Interviewer: The target is a 4Fe-4S dicluster domain-containing protein from Thermoproteota: MSPTAKVRGVVHLISDLCKGCGICVWICPRNVLEMSDKVNRFGWRIPRVKNGCVGCKLCETYCPDLAIWVEVVRNGT

The starting binder is a nanobody, numbered sequentially: QVQLQESGGGLVQAGGSLRLSCAASGRTSSYLSYGWFRQAPGKEREFVAAIKSRDGSTNYADSVKGRFTISRDNAKNTVYLQMNSLKPEDTAVYYCAALDYYYPYYPTIYWGQGTQVTVSS

Folding the sequences together gives this model.
């Protein structure tokens, strides 16, 4: 079984670094992220994370505040 | 290269409606995904709505759900934002954005110049 057939991602948000731009919501090809009304302690709206991440890391790559990153998980590790 | 030009902004009373348009030109295609963002004075640019090219799915920020509708007309390379039940907190410069996955390893984001929306109470 190929590791890539079973690869998924876990999205981690460092909420207090997020300034609520929402590029991650838009860029995610699997619609794993939504822009919510929940705010961090600085008053910025932050995204919420849904299921279905495939580990592409586009959200991590394009976050201007380094507030989001993706843990890649493989079956059989 | 993709150029984006927003229009339809202006001054409107609370409870009113506006329709924003974003015309795309240059190297356009039906494969572009579009989004609307906004930036109020002293705040960071924030997500409003997106429409994905792949499946036509839409996403909205919770703050605008039920009030704003994104749509597109592929024949005109134009995306729209219908804004209803406007509130003073919707006051911002609204930016159109296009996302091009055509570059196989590195998506490209194109931004418009922005159009001002002012909602008076």
């Amino acid at each position: 079984m190929s590791p890539t057939a079973k690869v998924r991602g876990v999205v981690h948000l460092i909420s207090d670094l997020c300034k609520g731009c929402g590029i991650c919501v838009w860029i995610c090809p699997r619609n794993v992220l939504e822009m919510s009304d929940k705010v961090n302690r600085f008053g910025w709206r932050i995204p919420r994370v849904k299921n279905g991440c495939v580990g592409c890391k586009l959200c991590e790559t394009y976050c201007p505040d380094l507030a989001i990153w993706v843990e890649v998980v493989r079956n059989g590790t | 290269q993709v150029q984006l030009q927003e229009s339809g902004g202006g001054l409107v009373q609370a409870g009113g409606s506006l329709r924003l348009s974003c015309a795309a030109s240059g190297r356009t295609s039906s494969y572009l995904s579009y989004g609307w963002f906004r930036q109020a004075p002293g705040k960071e640019r924030e997500f409003v709505a997106a429409i994905k090219s792949r499946d036509g799915s839409t996403n909205y920020a919770d703050s605008v759900k039920g009030r704003f509708t994104i749509s597109r007309d592929n024949a005109k390379n134009t995306v729209y934002l219908q804004m209803n039940s406007l509130k003073p907190e919707d006051t911002a410069v609204y930016y159109c954005a296009a996302l091009d996955y055509y570059y196989p390893y590195y998506p490209t984001i194109y931004w418009g110049q922005g159009t001002q929306v002012t909602v008076s109470s």

Designer: Every structure and binding effect here is computed, not measured.

Interviewer: Take the binder swap Ser33Asn, in CDR1, where serine grazes target Trp26. Does it improve on the starting design, our baseline?

Designer: No, predicted binding declines. The candidate has no reliable pose, so contacts can't tell us why.

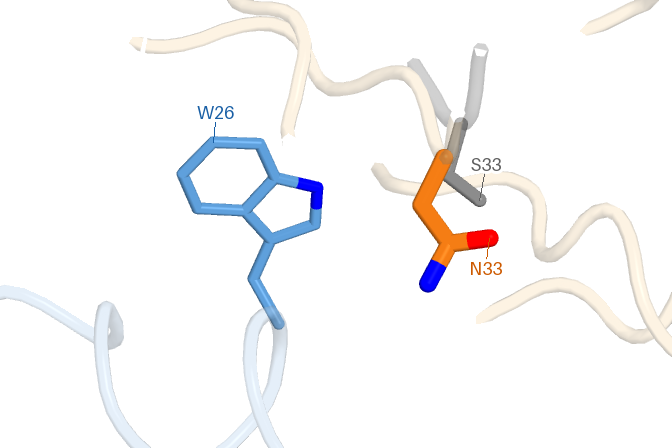
Ser33Asn beside target Trp26, with old side chains gray, new ones orange and target residues blue. These views use one predicted model apiece and draw its polar contacts as dashes; some don't hold up in repeat predictions, and the text doesn't count them.

Interviewer: Now combine Ser33Asn with Asn59Asp in CDR2 and Tyr106Gly in CDR3. The old residues brush target Trp26, Asn31, and Thr61 and Tyr62, respectively. Does this strengthen or weaken the complex?

Designer: It weakens it in the model. Asn33 still grazes target Trp26, Asp59 skims target Val25, and Gly106 holds nothing steadily. Binder Glu46 also loses its salt bridge to target Arg45. No single swap can be blamed.

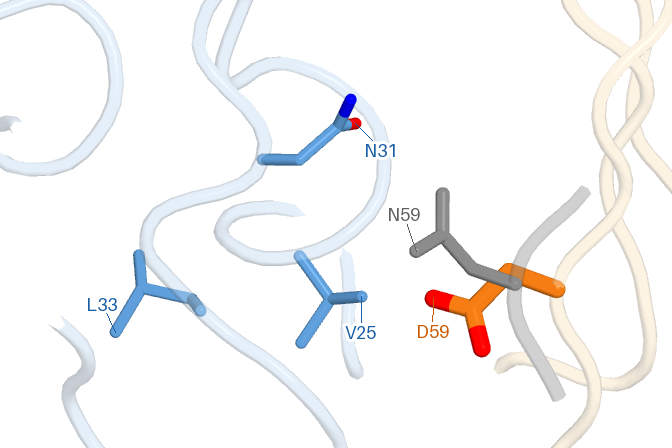
Asn59Asp with target Val25, Asn31 and Leu33.

Interviewer: What about Ser57Gly, Ala97Pro and Ile109Phe? In CDR2, Ser57 hydrogen-bonds to target Asn31. In CDR3, Ala97 rests on target Trp26, and Ile109 on Trp26 and Tyr62. Do they hurt binding?

Designer: Yes, predicted binding suffers. Pro97 and Phe109 keep target Trp26, but the Asn31 bond and the packing from position 109 onto Tyr62 disappear. Either loss could contribute.

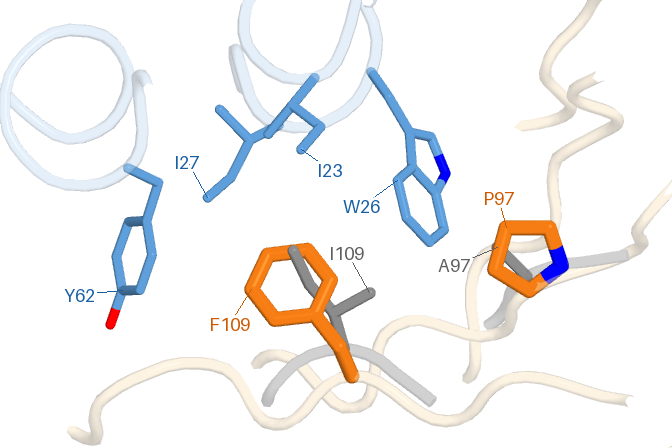
Ile109Phe and Ala97Pro with target Ile23, Trp26, Ile27 and Tyr62.

Interviewer: Consider Lys52Tyr, Leu99His and Tyr101Gly. CDR2's Lys52 lies against target Trp26 and hydrogen-bonds to Asn31 and the Cys28 backbone. In CDR3, Leu99 covers target Trp26 and Ile27, and Tyr101 bonds to the Ile27 backbone. Is binding enhanced?

Designer: Yes, the prediction is enhanced, and this becomes the baseline. Tyr52 hydrogen-bonds to the backbone of target Val25 and Trp26 while packing against Trp26 and Asn31. His99 keeps leucine's partners, Gly101 lets go, and binder Asn59 gains a bond to the target's Leu33 backbone. Tyrosine's ring and hydroxyl plausibly suit this helix, but the swaps share the credit.

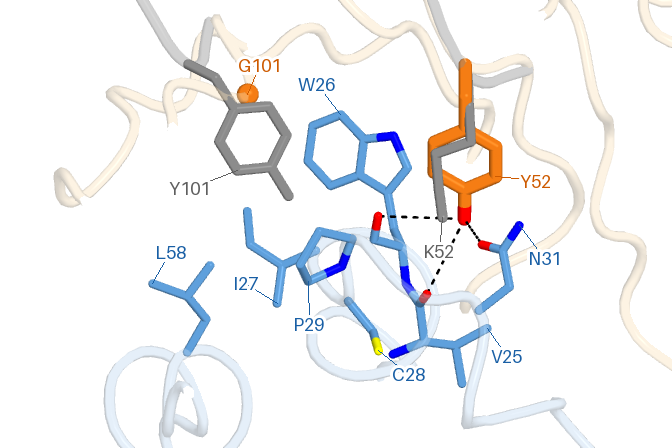
Lys52Tyr and Tyr101Gly with target Val25, Trp26, Ile27, Cys28, Pro29, Asn31 and Leu58.

Interviewer: Suppose Tyr34Thr, Ala98Trp and His99Val were built. CDR1's Tyr34 makes a backbone hydrogen bond with target Trp26, Ala98 skims that residue, and His99 contacts it and Ile27. Would this beat the baseline?

Designer: Probably not; it's predicted to fall far short. Val99 retains both partners, but Thr34 loses the bond and Trp98 adds no real packing. Binder Ser33 gains bonds to target Trp26, while Glu46 loses its salt bridge. The swaps may disturb how the loops sit.

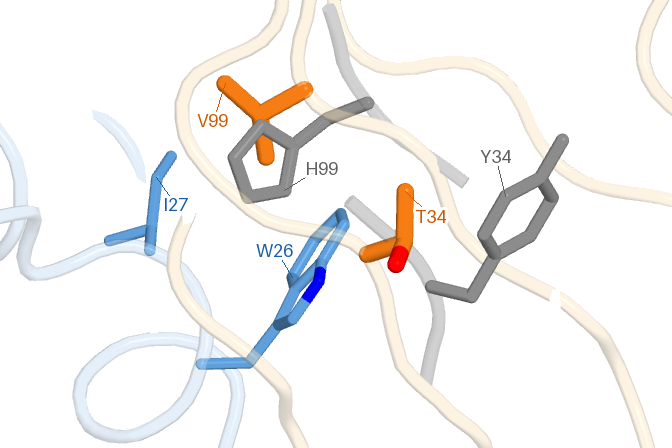
His99Val and Tyr34Thr with target Trp26 and Ile27.

Interviewer: CDR3's Tyr105 has no lasting contact with the target. Does Tyr105His bind better or worse?

Designer: Neither, it's computed to be about the same, so the baseline stays. Histidine makes no lasting contact either, which probably explains the indifference.

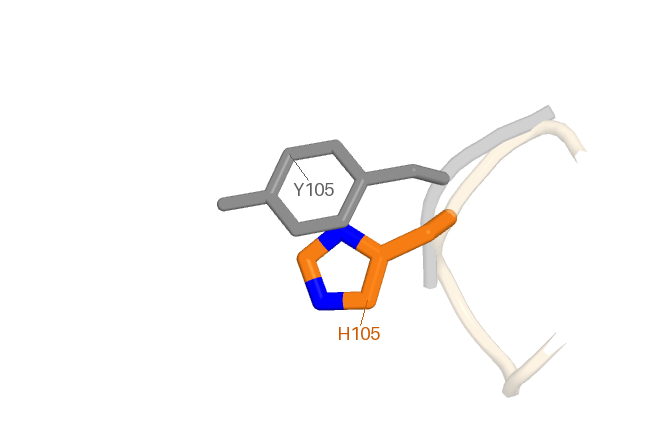
Tyr105His, with no target residue near enough to draw.

Interviewer: CDR3's Pro107 sits against target Ile27 and Tyr62, with a backbone hydrogen bond to Tyr62. Does Pro107Tyr improve binding?

Designer: No, modelled binding declines. Tyrosine keeps those contacts and adds target Leu58, but binder Tyr106 loses Leu58, and binder Tyr52 loses target Asn31. Proline's rigidity may help shape the loop.

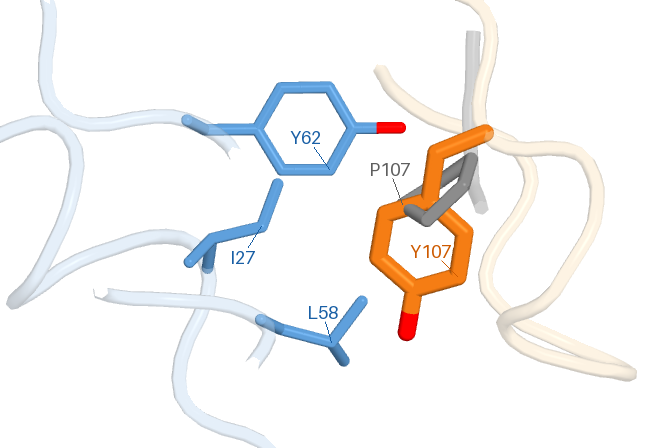
Pro107Tyr with target Ile27, Leu58 and Tyr62.

Interviewer: Next come Asn59Glu, Ala97Leu and Tyr103Phe. Asn59 bonds to the target's Leu33 backbone, Ala97 rests on target Trp26, and CDR3's Tyr103 has no regular partner. Is the complex stronger or weaker?

Designer: Much weaker, by prediction, with no dependable pose. Larger side chains at 59 or 97 might crowd the interface, but this candidate can't separate them.

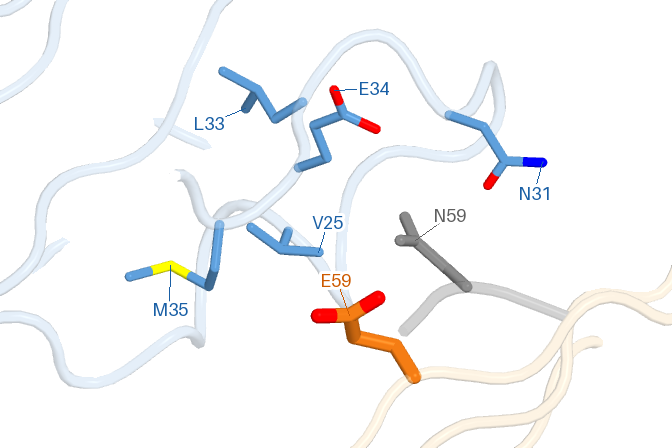
Asn59Glu with target Val25, Asn31, Leu33, Glu34 and Met35.

Interviewer: Before I order Asn59Tyr alone, replacing that same partner of target Leu33, does it hurt binding?

Designer: Yes, predicted binding suffers badly, and the pose is uncertain. A bulky ring may not fit where the small amide meets the target's strand.

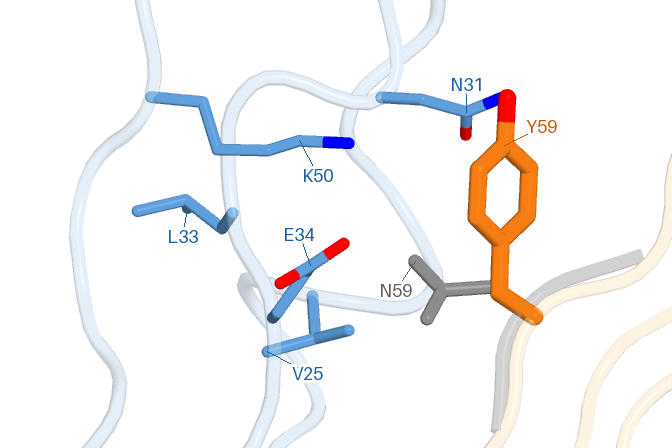
Asn59Tyr laid onto the baseline's pose, with target Val25, Asn31, Leu33, Glu34 and Lys50.

Interviewer: Try Gly35Ile, Tyr52Leu and Tyr106Ser. CDR1's Gly35 grazes target Trp26. Tyr52 bonds to the target's Val25 and Trp26 backbone and contacts Trp26 and Asn31, while Tyr106 covers target Leu58, Thr61 and Tyr62. Is binding enhanced?

Designer: No, it's greatly diminished in the model, and the nanobody docks differently. Ile35 meets target Tyr62, Leu52 lies on target Trp26 and Ile27 without hydrogen bonds, and Ser106 only brushes the target. Added bulk at 35, the lost tyrosines, or both could explain the shift.

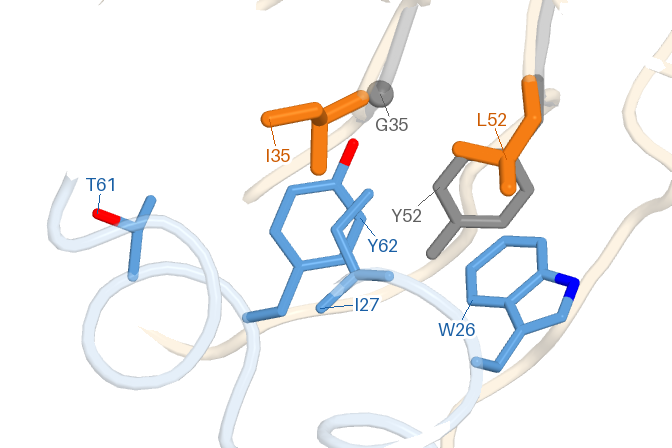
Tyr52Leu and Gly35Ile, with the old binder laid onto the new pose, beside target Trp26, Ile27, Thr61 and Tyr62.

Interviewer: On the current baseline, Ser33 still just grazes target Trp26. Would Ser33Asn beat it?

Designer: Most likely, yes; predicted binding improves, and we carry it forward. Asparagine also only grazes Trp26. Elsewhere, binder Tyr102 gains target Leu58, and Tyr52 loses target Asn31. The benefit may be indirect, and since this swap hurt the starting design, it appears to depend on context.

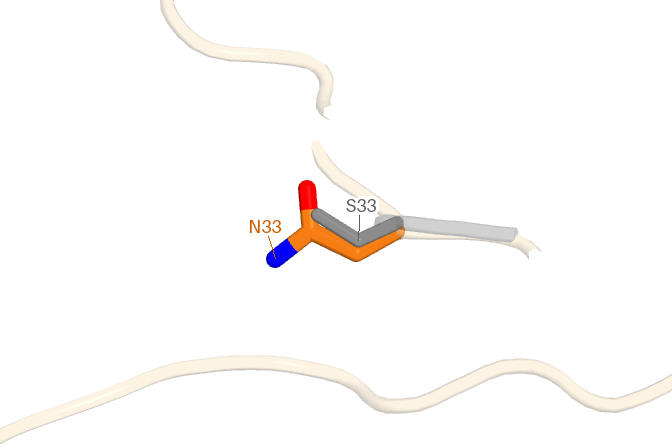
Ser33Asn, with no target residue near enough to draw.

Interviewer: Gly35 sits at the edge of target Trp26. Does Gly35Val bind better or worse?

Designer: Worse; predicted binding drops sharply, and no convincing pose emerges. Glycine may be leaving room that the target's tryptophan needs.

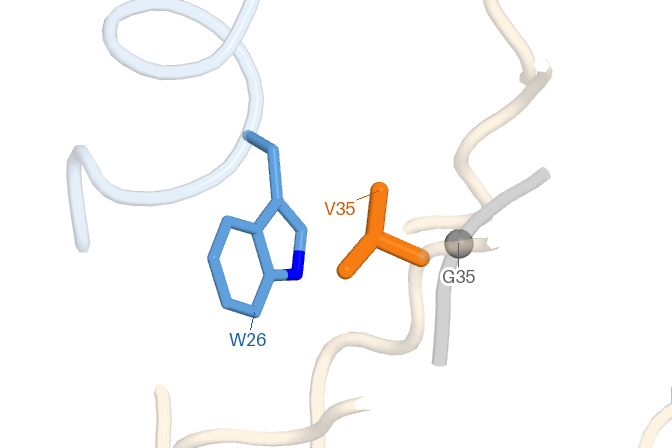
Gly35Val beside target Trp26.

Interviewer: Take Tyr31Asp, Asn33Ser and Tyr52Lys. CDR1's Tyr31 has no steady partner, Asn33 skims target Trp26, and Tyr52 packs against Trp26 and bonds to its backbone and Val25's. Does binding improve?

Designer: No, computed binding declines. Asp31 stays unengaged and Ser33 still skims. Lys52 bonds to target Asn31 and the Cys28 backbone, giving up tyrosine's hold on the helix. That fits a preference for tyrosine, though undoing Ser33Asn could also explain the decline.

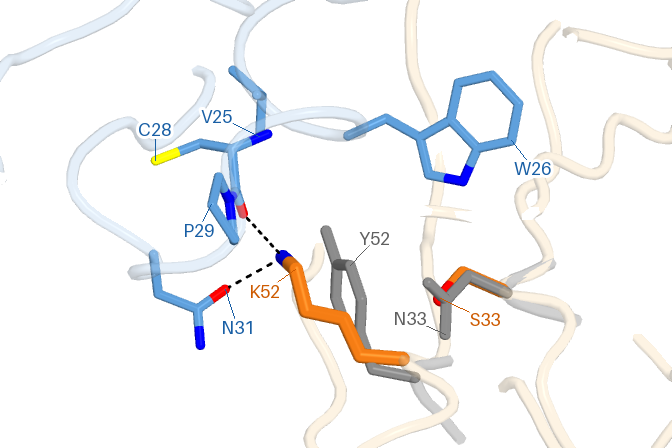
Tyr52Lys and Asn33Ser with target Val25, Trp26, Cys28, Pro29 and Asn31.

Interviewer: With Asn59 bonded to the target's Leu33 backbone, does Asn59Arg strengthen or weaken the complex?

Designer: It's predicted to weaken it greatly. Arginine keeps that bond and adds others to target Asn31 and the Val25 backbone, but brings its positive charge near target Lys50. Binder Glu46 loses its salt bridge too. Bulk and repulsion may outweigh the extra bonds.

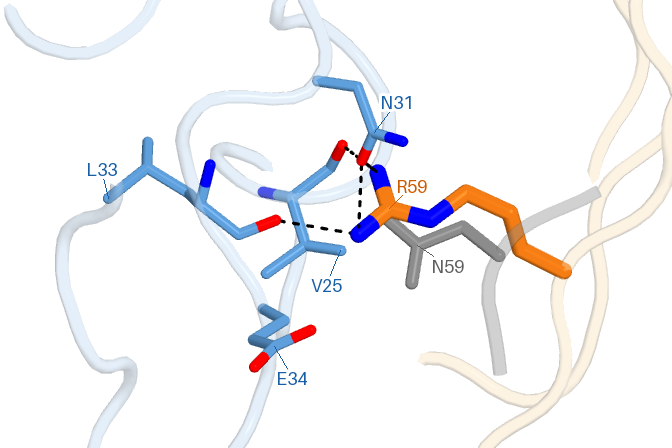
Asn59Arg with target Val25, Asn31, Leu33 and Glu34.

Interviewer: Ile109 nestles against target Trp26 and Tyr62. Does Ile109Glu hurt binding?

Designer: Yes, badly, according to the prediction. Glutamate reaches both rings, but a charge is probably costly on this hydrophobic patch. Binder Tyr34 also loses its backbone bond to target Trp26.

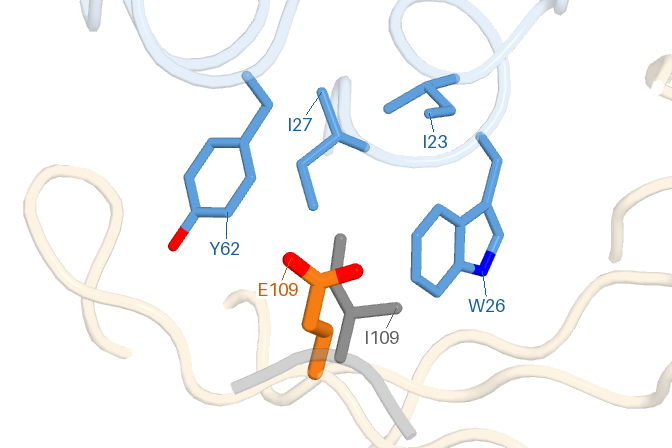
Ile109Glu with target Ile23, Trp26, Ile27 and Tyr62.

Interviewer: Is binding enhanced by Gly35Phe, where glycine lightly touches target Trp26?

Designer: No, predicted binding is greatly diminished, with no trustworthy pose. Alongside valine, and the candidate containing isoleucine, this suggests there is little room here.

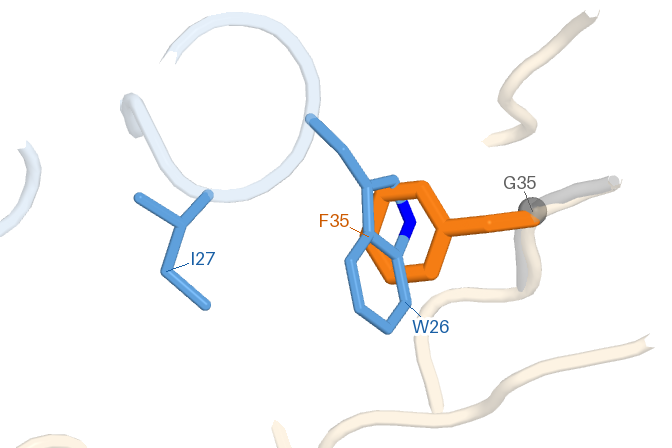
Gly35Phe laid onto the baseline's pose, with target Trp26 and Ile27.

Interviewer: Would Ile109Thr, replacing the side chain against target Trp26 and Tyr62, beat the baseline?

Designer: Probably not; it falls far short in the model. Threonine keeps target Trp26 but loses Tyr62, and binder Tyr34 and Tyr52 lose their bonds to Trp26. It seems too small and polar to bridge the rings.

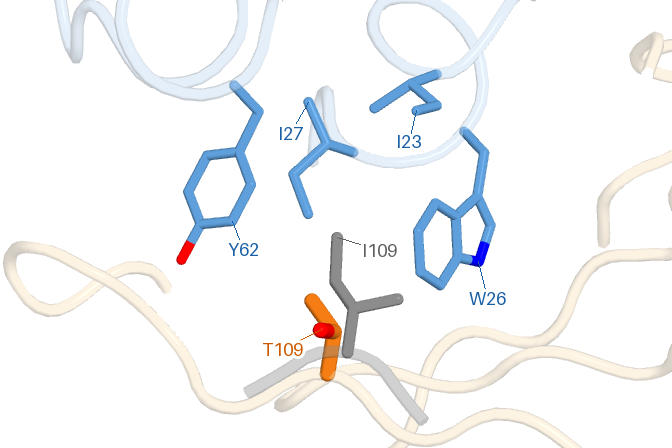
Ile109Thr with target Ile23, Trp26, Ile27 and Tyr62.

Interviewer: Consider Ala50Ile, Asn59Met and Pro107Phe. CDR2's Ala50 rests on target Trp26, Asn59 bonds to target Leu33, and Pro107 engages target Ile27 and Tyr62. Better or worse?

Designer: Far worse, as predicted binding goes, and the pose is unresolved. Every swap adds bulk, so crowding is plausible, but none is isolated.

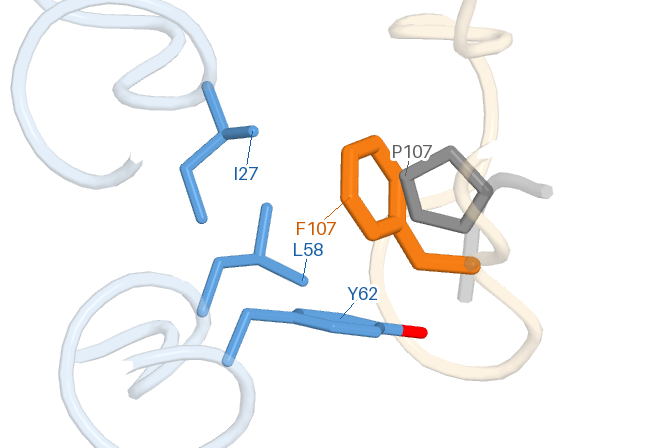
Pro107Phe with target Ile27, Leu58 and Tyr62.

Interviewer: His99 lies against target Trp26 and Ile27. Does His99Arg improve binding?

Designer: No, predicted binding declines. Arginine keeps both contacts and bonds to their backbone, but binder Tyr52 stops packing against target Trp26, and binder Lys43 and Glu44 lose target Trp44. The longer side chain may nudge the nanobody out of position.

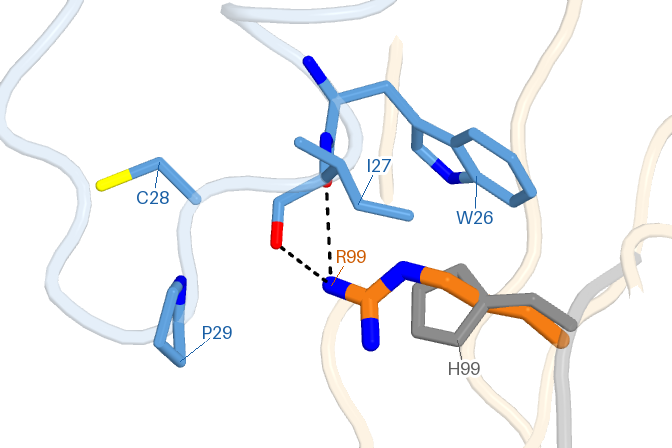
His99Arg with target Trp26, Ile27, Cys28 and Pro29.

Interviewer: Which design comes out best?

Designer: The one carrying Ser33Asn, Lys52Tyr, Leu99His and Tyr101Gly. It's predicted to bind far better than the start, with a confidently modelled interface: QVQLQESGGGLVQAGGSLRLSCAASGRTSSYLNYGWFRQAPGKEREFVAAIYSRDGSTNYADSVKGRFTISRDNAKNTVYLQMNSLKPEDTAVYYCAAHDGYYPYYPTIYWGQGTQVTVSS

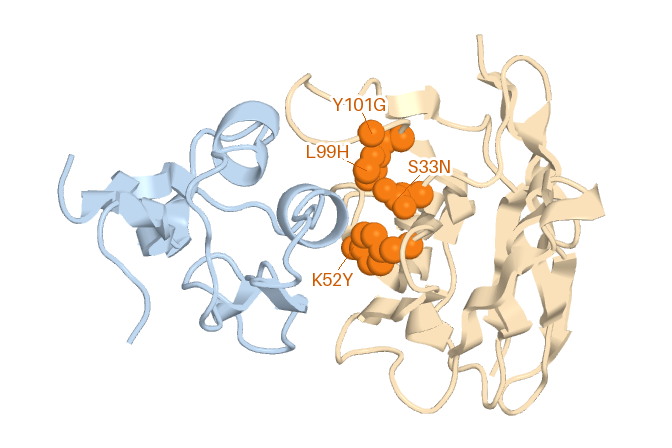
The final complex, with the target pale blue, the binder pale orange and the changed side chains as orange spheres.

Interviewer: What does this target want from a binder?

Designer: The predictions favor a close fit around its helical Trp26. The binder surrounds that residue with aromatic Phe37, Phe47 and Tyr52, small Ala50 and Ala97, and His99, while Tyr34 supplies a backbone bond. Tyr52 also bonds to the helix backbone, though its benefit is never isolated.

On the neighboring hydrophobic patch, they favor Ile109 bridging target Trp26 and Tyr62, Pro107 against target Ile27 and Tyr62, and binder Tyr102 and Tyr106 against target Leu58. At the polar edge, short, neutral Asn59 meets the target's Leu33 backbone, and framework Glu46 and Asp62 form salt bridges with target Arg45 and Arg48. Asn33 helps only in the later background.

The predictions argue against replacing binder Gly35 with anything bulky, putting large or charged residues at 59, polar ones at 109, aromatics at 107, or arginine at 99. Even swaps that add hydrogen bonds fare worse when contacts elsewhere slip.